Fitting a nanobody to a thioredoxin domain-containing protein

A surface that mixes hydrocarbon side chains with exposed peptide backbone sets a binder two chemical tasks. Nonpolar groups must be covered without crowding, and polar groups that lose their water need new hydrogen-bond partners. The target here, a thioredoxin domain-containing protein from Alphaproteobacteria, presents such a surface across several helices and loops. The binder is a nanobody of 121 residues. Every structure and every effect on binding described here comes from computation rather than experiment.

Target sequence: MRFDAILHGMATIRLQSCSEAEAAVAELGFASVYEGFIARLQSLRLGKEAPRAGAQFPDLSLPDPSGRYRSIQQLQGGRPIVVSFNRGLWCPFCVHELQSWAAASPALDDVGASLVVVTGETGEGASAVQGMIGPRATLLCDVDHGAALACGLAFPVGEDVKRRYLAIGLDLAAIYGSDGGFLPIPATFVVGEDGIILYAHVDPDFRLRPEPLDIVAFLAAMG

Starting nanobody sequence: EVQLVESGGGLVQPGGSLRLSCAASGSISSIKIKAWYRQAPGKGRELVAGINFWGVRAYADSVKGRFTISRDNAKNTLYLQMNSLRPEDTAVYYCAFAQGFTWRPKSFDYWGQGTLVTVSS

A model of the two together, with the target as the first chain:
Amino acid sequence: MRFDAILHGMATIRLQSCSEAEAAVAELGFASVYEGFIARLQSLRLGKEAPRAGAQFPDLSLPDPSGRYRSIQQLQGGRPIVVSFNRGLWCPFCVHELQSWAAASPALDDVGASLVVVTGETGEGASAVQGMIGPRATLLCDVDHGAALACGLAFPVGEDVKRRYLAIGLDLAAIYGSDGGFLPIPATFVVGEDGIILYAHVDPDFRLRPEPLDIVAFLAAMG
Amino acid sequence: EVQLVESGGGLVQPGGSLRLSCAASGSISSIKIKAWYRQAPGKGRELVAGINFWGVRAYADSVKGRFTISRDNAKNTLYLQMNSLRPEDTAVYYCAFAQGFTWRPKSFDYWGQGTLVTVSS
Repeated sequence: MRFDAILHGMATIRLQSCSEAEAAVAELGFASVYEGFIARLQSLRLGKEAPRAGAQFPDLSLPDPSGRYRSIQQLQGGRPIVVSFNRGLWCPFCVHELQSWAAASPALDDVGASLVVVTGETGEGASAVQGMIGPRATLLCDVDHGAALACGLAFPVGEDVKRRYLAIGLDLAAIYGSDGGFLPIPATFVVGEDGIILYAHVDPDFRLRPEPLDIVAFLAAMG
Repeated sequence: EVQLVESGGGLVQPGGSLRLSCAASGSISSIKIKAWYRQAPGKGRELVAGINFWGVRAYADSVKGRFTISRDNAKNTLYLQMNSLRPEDTAVYYCAFAQGFTWRPKSFDYWGQGTLVTVSS
């Protein structure tokens, strides 16, 4: 049953890149920058240390936007939980994904699962993310990307990309309240009620995201 | 050099509505976030609503469902429709534009002078 569920998730959950986000990236002059960046991240095989399907998901404890600490196990409450690592509102692929989760939130609730979004955004930025994803989902703030690092998801941005971001007004240090040298690989984990990962998406191509409604259908089929 | 001028503030009864306008002049091609902030007496400045470069609208929890941010790009104008107003919405409301992607008040480059909204019986 568990192996069958893992194989089913791998076969049925579509990965897609948002065409509107790709167009926005091109409008900012970043299409080729991202192609080179992603190729470099792929050559470094980033993400191979991240938790995989079949493994126990670590019980992360992080503050919500109000500063109140919450843990994944507590939020799970014996139910399946989706954990989505997200870069924040500056990333158009992340924005599209958050909008898709917001739209899927009632259906996720109907199948008895919760959503947690983990982001490096702080302050007003974190409050804005929480507002976008709605009251059914919990936002946790990954200060200094510590949880992303612990999960093998954090990677150094590099001076060239960091400089190019600054040239268009994208100051990662200001957004995250840190030195701005790291980003998480956007990742999605579907964690069963026993804490075991049933599905994991971790891909150096940070444009690719799993379809939230396919994850809902996957969870519904398991119930 | 962007100049922002708010209008539409005033005195209104609880349950009433107001529409704030922010007229922008100057070159706005570099703007990544357009937002409304408010500041009540003795309190810090807080985000009310914002719209980023991608068209994503965000709202403070306290106003979600009651306030709507919108824009008219042809007129370089930002709007805030405020419905079902409450006494706790009383504040000076500021229009703010940022060239960067950071939502913190200190990271906004251009601010209007503010318009007072008073919600009182």

Residues are numbered sequentially along each chain, not by an antibody scheme. In the starting model, the nanobody makes most of its contacts through two binding loops, CDR2 and CDR3. Each variant makes one substitution in the working design, the best sequence so far.

The Asn52Gln variant is predicted to be inconsequential for binding. In CDR2, Asn52 hydrogen-bonds to the backbone of target Leu89, and glutamine, the same amide on a longer stem, keeps that bond. Nearby binder residues lose contacts with target Trp90, Ala128 and Met132, apparently at little net cost. The starting sequence remains the working design.

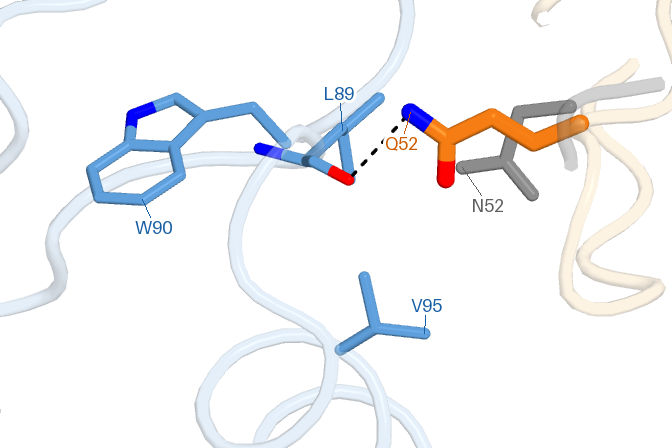
Asn52Gln near target Leu89, Trp90 and Val95, with the old side chain gray, the new one orange and target residues blue. In every panel, a dashed line is a polar contact in that particular model; the discussion ignores those that don't recur across predictions.

Should Trp103Leu be adopted, the target is expected to be held far more weakly. This CDR3 tryptophan lies against target Leu89, Glu124 and Gly125, and with leucine the nanobody cannot be placed reliably. A small branched side chain probably cannot span the surface that the flat indole covers, so tryptophan stays.

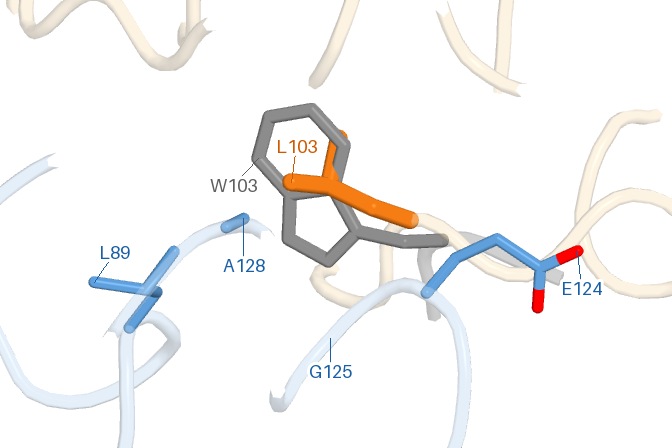
Trp103Leu laid onto the earlier pose, with target Leu89, Glu124, Gly125 and Ala128.

Compared with the working design, the binder carrying Val56Gln shows a large loss of predicted affinity. Val56, in CDR2, rests on target Val95 and Met132, both nonpolar. The variant's binding geometry is uncertain, but an amide here would plausibly shed water without finding a partner. Valine is retained.

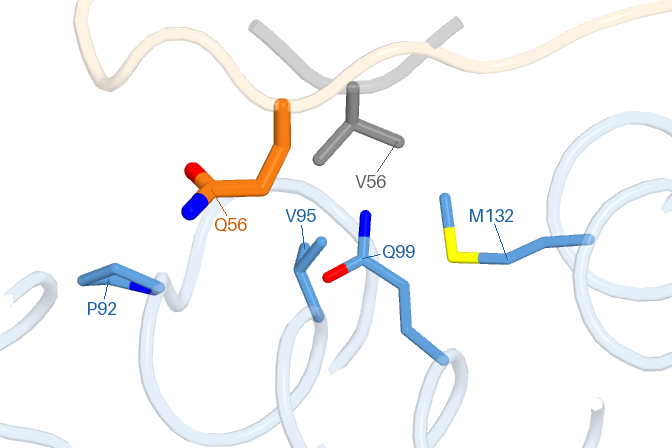
Val56Gln with target Pro92, Val95, Gln99 and Met132.

With Phe101Asp applied, modelled binding is sharply reduced. The CDR3 phenyl ring covers target Trp90, Gly169 and Leu170, and no dependable complex emerges with aspartate. Exchanging a broad hydrophobic face for a small charged group likely costs both packing and solvation, and the substitution is dropped.

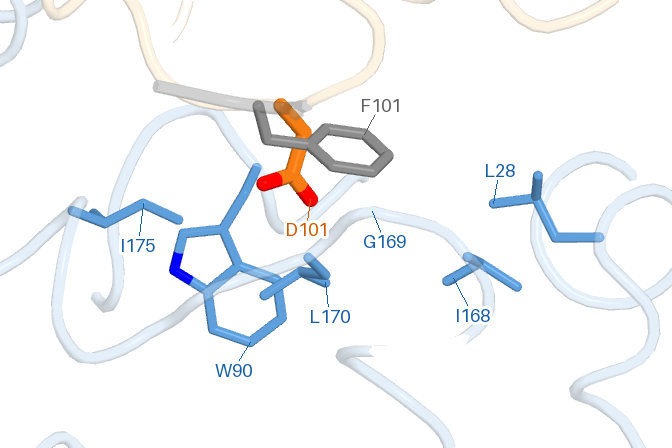
Phe101Asp laid onto the earlier pose, with target Trp90, Ile168, Gly169 and Leu170.

For Lys32Tyr, the model reports severely impaired binding. Lys32 reaches from CDR1 to hydrogen-bond with the backbone of target Ile168, whereas the tyrosine variant has no well-defined placement. A rigid ring may be unable to follow the path of the slender lysine, which is kept.

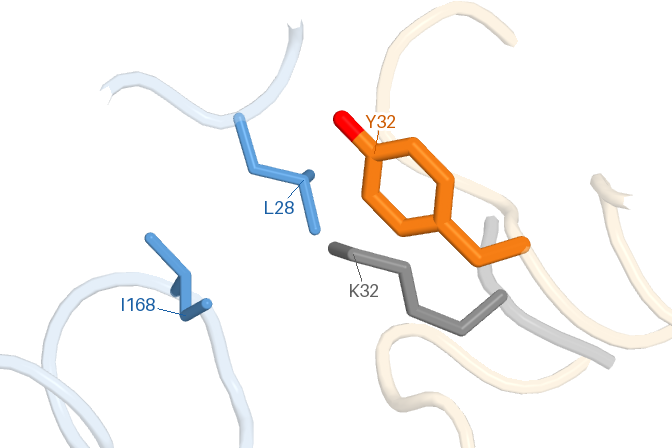
Lys32Tyr laid onto the earlier pose, with target Leu28 and Ile168.

The computed verdict on Ala58Tyr is beneficial. The methyl group of this CDR2 alanine touches only target Ala128, while tyrosine extends along the same target helix to Glu124 and Ser127 as well. The ring appears to cover surface that was going unused, without displacing other contacts. Ala58Tyr enters the working design.

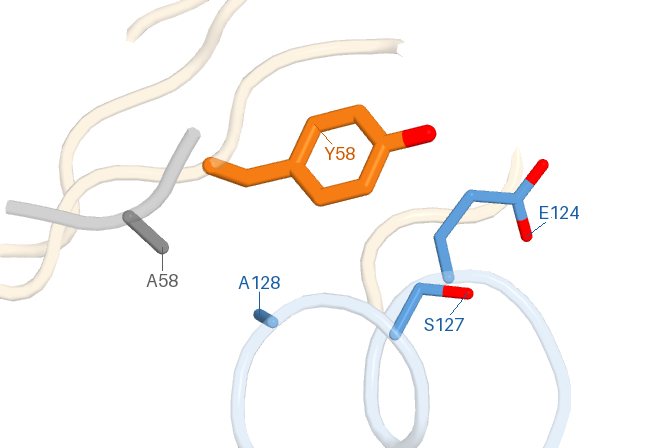
Ala58Tyr with target Glu124, Ser127 and Ala128.

If Thr102Tyr is adopted, the predicted hold on the target becomes much weaker. Thr102, in CDR3, sits against target Ala174 and Ile175, and tyrosine leaves the complex without a trustworthy arrangement. There is probably too little room for a ring against this helix, so the variant is set aside.

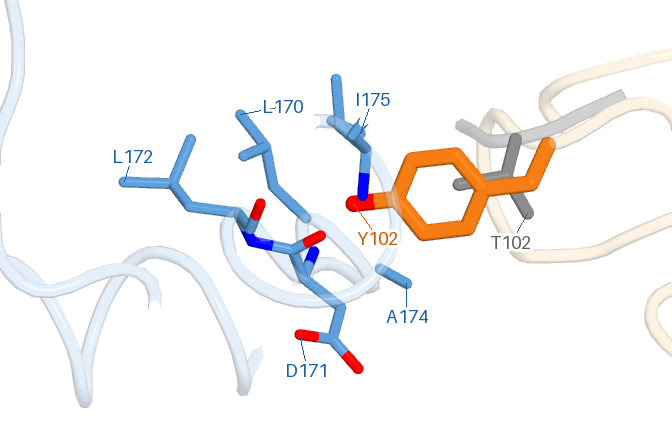
Thr102Tyr laid onto the earlier pose, with target Leu170, Asp171, Ala174 and Ile175.

Relative to the working design, the binder carrying Thr102Ser shows a gain in computed affinity. Serine keeps the hydroxyl but lacks the methyl group, and it touches target Ala174 while releasing Ile175. On either side, binder Phe101 gains a backbone-to-backbone hydrogen bond with target Gly169, and binder Trp103 recovers contact with target Gly125. The smaller residue may let CDR3 settle more closely, a reading that also fits the tyrosine result. Thr102Ser is carried forward.

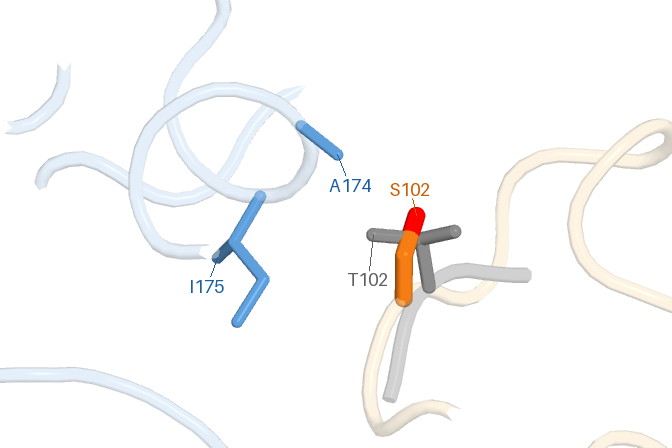
Thr102Ser with target Ala174 and Ile175.

With Lys32Trp in place, binding is expected to be reduced. Tryptophan preserves the bond to the backbone of target Ile168 and adds contact with target Leu28. However, binder Trp54 loses its packing against target Leu28 and Trp90, and binder Arg104 loses its hydrogen bond to target Thr122. The new ring seems to compete with a neighbour, though the contacts do not explain why the smaller tyrosine fares worse. Lysine stays.

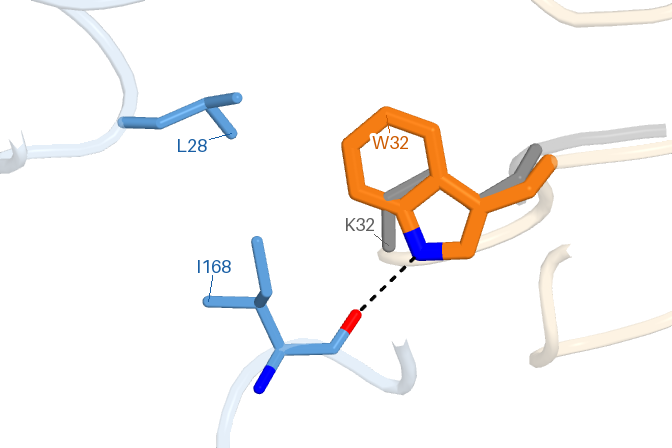
Lys32Trp with target Leu28 and Ile168.

The calculation for Gly100Gln gives impaired binding. Gly100, in CDR3, only grazes target Gly169. Glutamine makes fuller contact there, but binder Phe101 loses its own contact with that glycine. Binder Trp54 also parts from target Val95, and binder Arg104 loses its bond to target Thr122. The added side chain may shift the nanobody's seating, and glycine is retained.

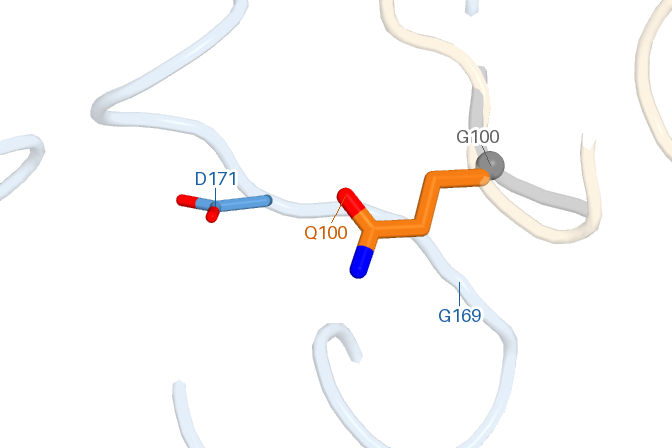
Gly100Gln with target Gly169 and Asp171.

The Trp54Leu variant is predicted to be beneficial. This CDR2 tryptophan touches target Ala24, Leu28, Trp90, Pro92 and Val95 and hydrogen-bonds to the target backbone at Leu89 and Trp90. Leucine keeps only the contacts with Pro92 and Val95. Meanwhile, binder Phe101 gains packing against target Ile168 and gives up its backbone bond to target Gly169. The contacts alone do not explain the gain, although leucine may fit with less strain. Trp54Leu joins Ala58Tyr and Thr102Ser in the working design.

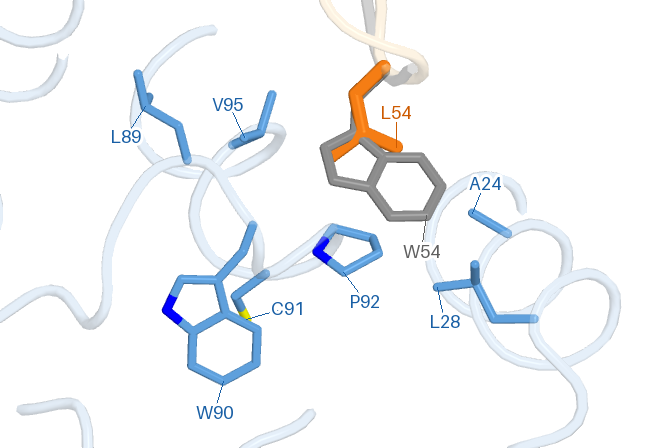
Trp54Leu with target Ala24, Leu28, Leu89, Trp90, Pro92 and Val95.

Should Phe53Leu be adopted, the target is predicted to be held far less tightly. Phe53, in CDR2, leans on target Leu28, and the leucine variant finds no convincing binding position. Since both side chains are hydrophobic, the ring's reach or flatness is probably what matters. Phenylalanine remains.

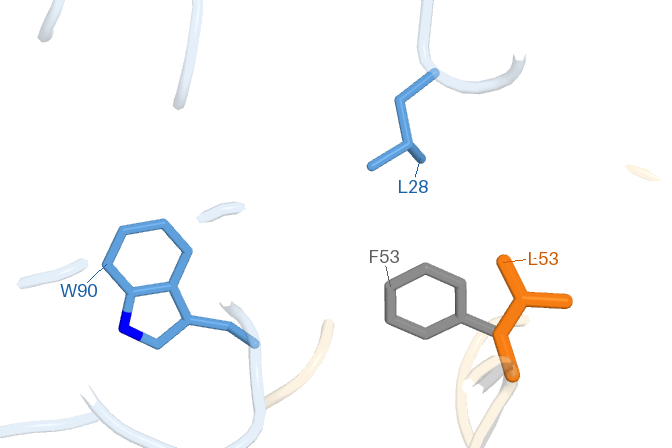
Phe53Leu laid onto the earlier pose, with target Leu28 and Trp90.

Against the working design, the binder carrying Phe53Trp shows essentially no change in predicted affinity. The larger ring keeps contact with target Leu28 and also reaches target Ala24 and Pro92, but binder Lys32 loses its bond to the backbone of target Ile168. Gain and loss may cancel, and the substitution is not taken up.

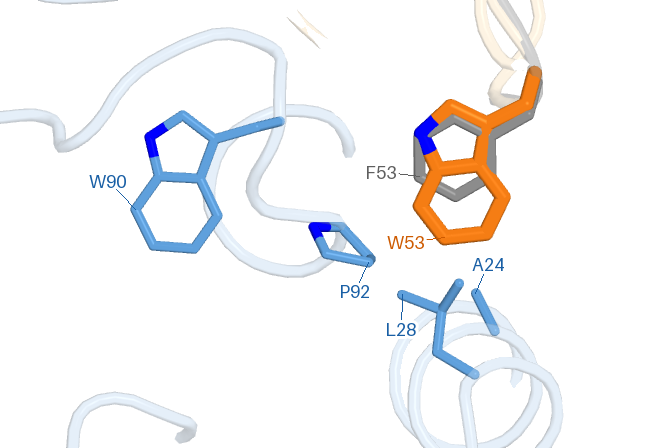
Phe53Trp with target Ala24, Leu28, Trp90 and Pro92.

With Phe53Tyr applied, computed binding is roughly maintained. Tyrosine still rests on target Leu28 and adds a hydrogen bond to the backbone of target Trp90, which perhaps only repays the cost of taking its hydroxyl out of water. The position thus appears to need an aromatic ring without much preference among them. The working design is unchanged.

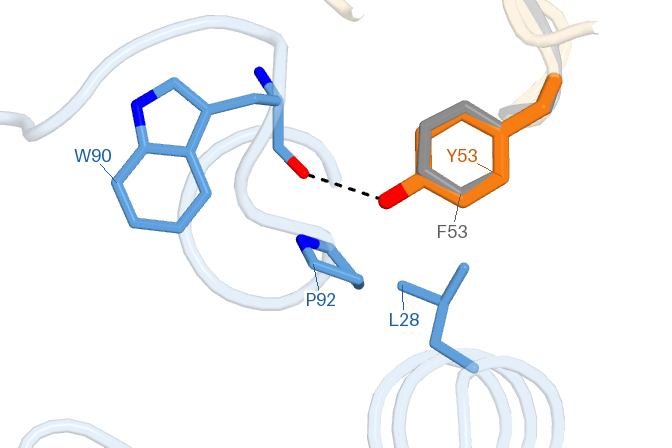
Phe53Tyr with target Leu28, Trp90 and Pro92.

For Ser30Arg, the model reports practically unaltered binding. Ser30, in CDR1, has no consistent contact with the target, and even the long arginine merely brushes target Ala167. Both side chains probably remain mostly in solvent, and serine stays.

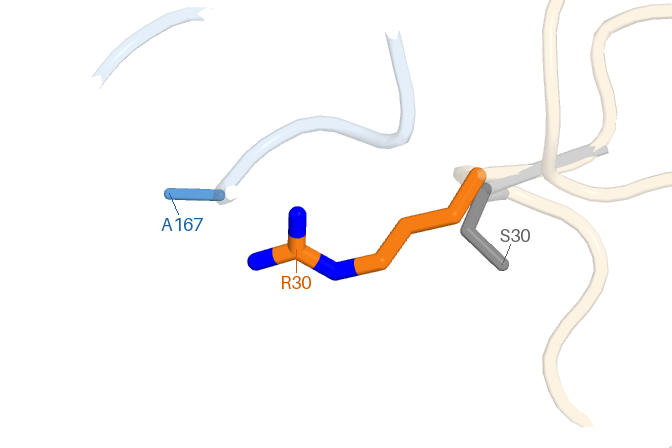
Ser30Arg with target Ala167.

The computed verdict on Leu54Met is strongly detrimental. Binder Leu54 nestles against target Pro92 and Val95, whereas methionine yields no reliable complex. Size alone cannot be the reason, because the larger tryptophan is accommodated. The flexible, unbranched chain may lack the defined shape that the other two offer. Leucine is kept.

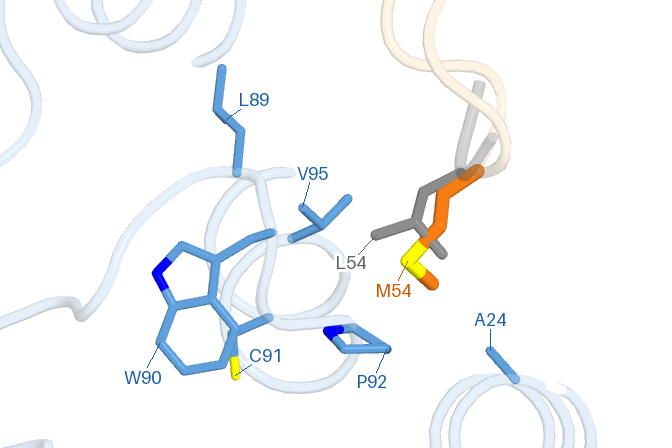
Leu54Met laid onto the earlier pose, with target Trp90, Cys91, Pro92 and Val95.

If Asn52Met is adopted, the target is expected to be held more weakly. Methionine replaces the hydrogen bond to the backbone of target Leu89 with simple packing on that residue. Binder Phe101 also loses contact with target Ile168, and binder Trp103 with target Leu89 and Gly125. Since glutamine keeps the bond and is tolerated, an amide here probably helps align the interface. Asparagine is retained.

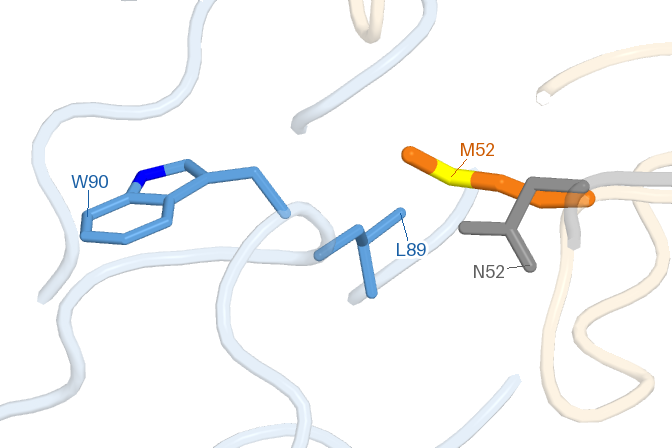
Asn52Met with target Leu89 and Trp90.

The best design overall combines Trp54Leu, Ala58Tyr and Thr102Ser. Its predicted binding is far better than that of the starting nanobody, and its interface is modelled with confidence.

Final nanobody sequence: EVQLVESGGGLVQPGGSLRLSCAASGSISSIKIKAWYRQAPGKGRELVAGINFLGVRYYADSVKGRFTISRDNAKNTLYLQMNSLRPEDTAVYYCAFAQGFSWRPKSFDYWGQGTLVTVSS

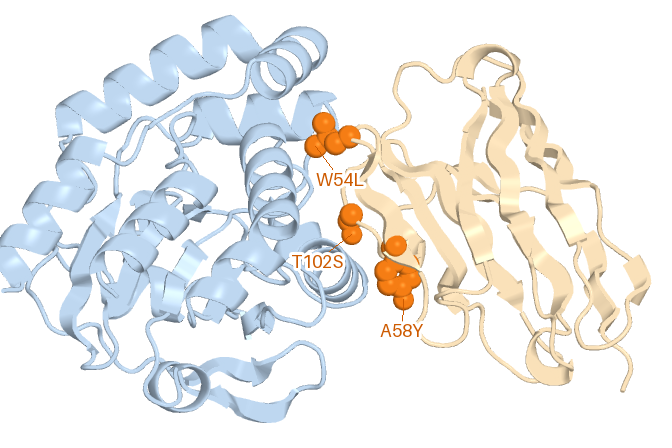
The whole final complex, with the target pale blue, the binder pale orange and the side chains that differ from the start as orange spheres.

For this target, the predictions favor closely fitted hydrophobic side chains supported by hydrogen bonds. In CDR2, they call for an aromatic ring at position 53 against target Leu28, leucine at 54 against target Pro92 and Val95, nonpolar valine at 56 among target Leu89, Val95 and Met132, and tyrosine at 58 along the helix bearing target Glu124 and Ala128. In CDR3, they favor small residues at 100 and 102 alternating with large rings: Phe101 over target Trp90 and Ile168 to Leu170, and Trp103 over target Leu89, Glu124 and Gly125. The polar support comes from an amide at binder position 52 and lysine at 32, both bonded to target backbone. Binder Arg104 also bonds to target Thr122 and the backbone of target Ala174, though no variant tests it directly.

The predictions disfavor polar or charged replacements at binder positions 56 and 101, loss of the ring at 53 or 103, added bulk at 100 or 102, aromatic residues at 32, and methionine at 52 or 54. A side chain that adds contacts of its own often takes others from its neighbours, so each substitution is best judged by its modelled effect on the whole interface.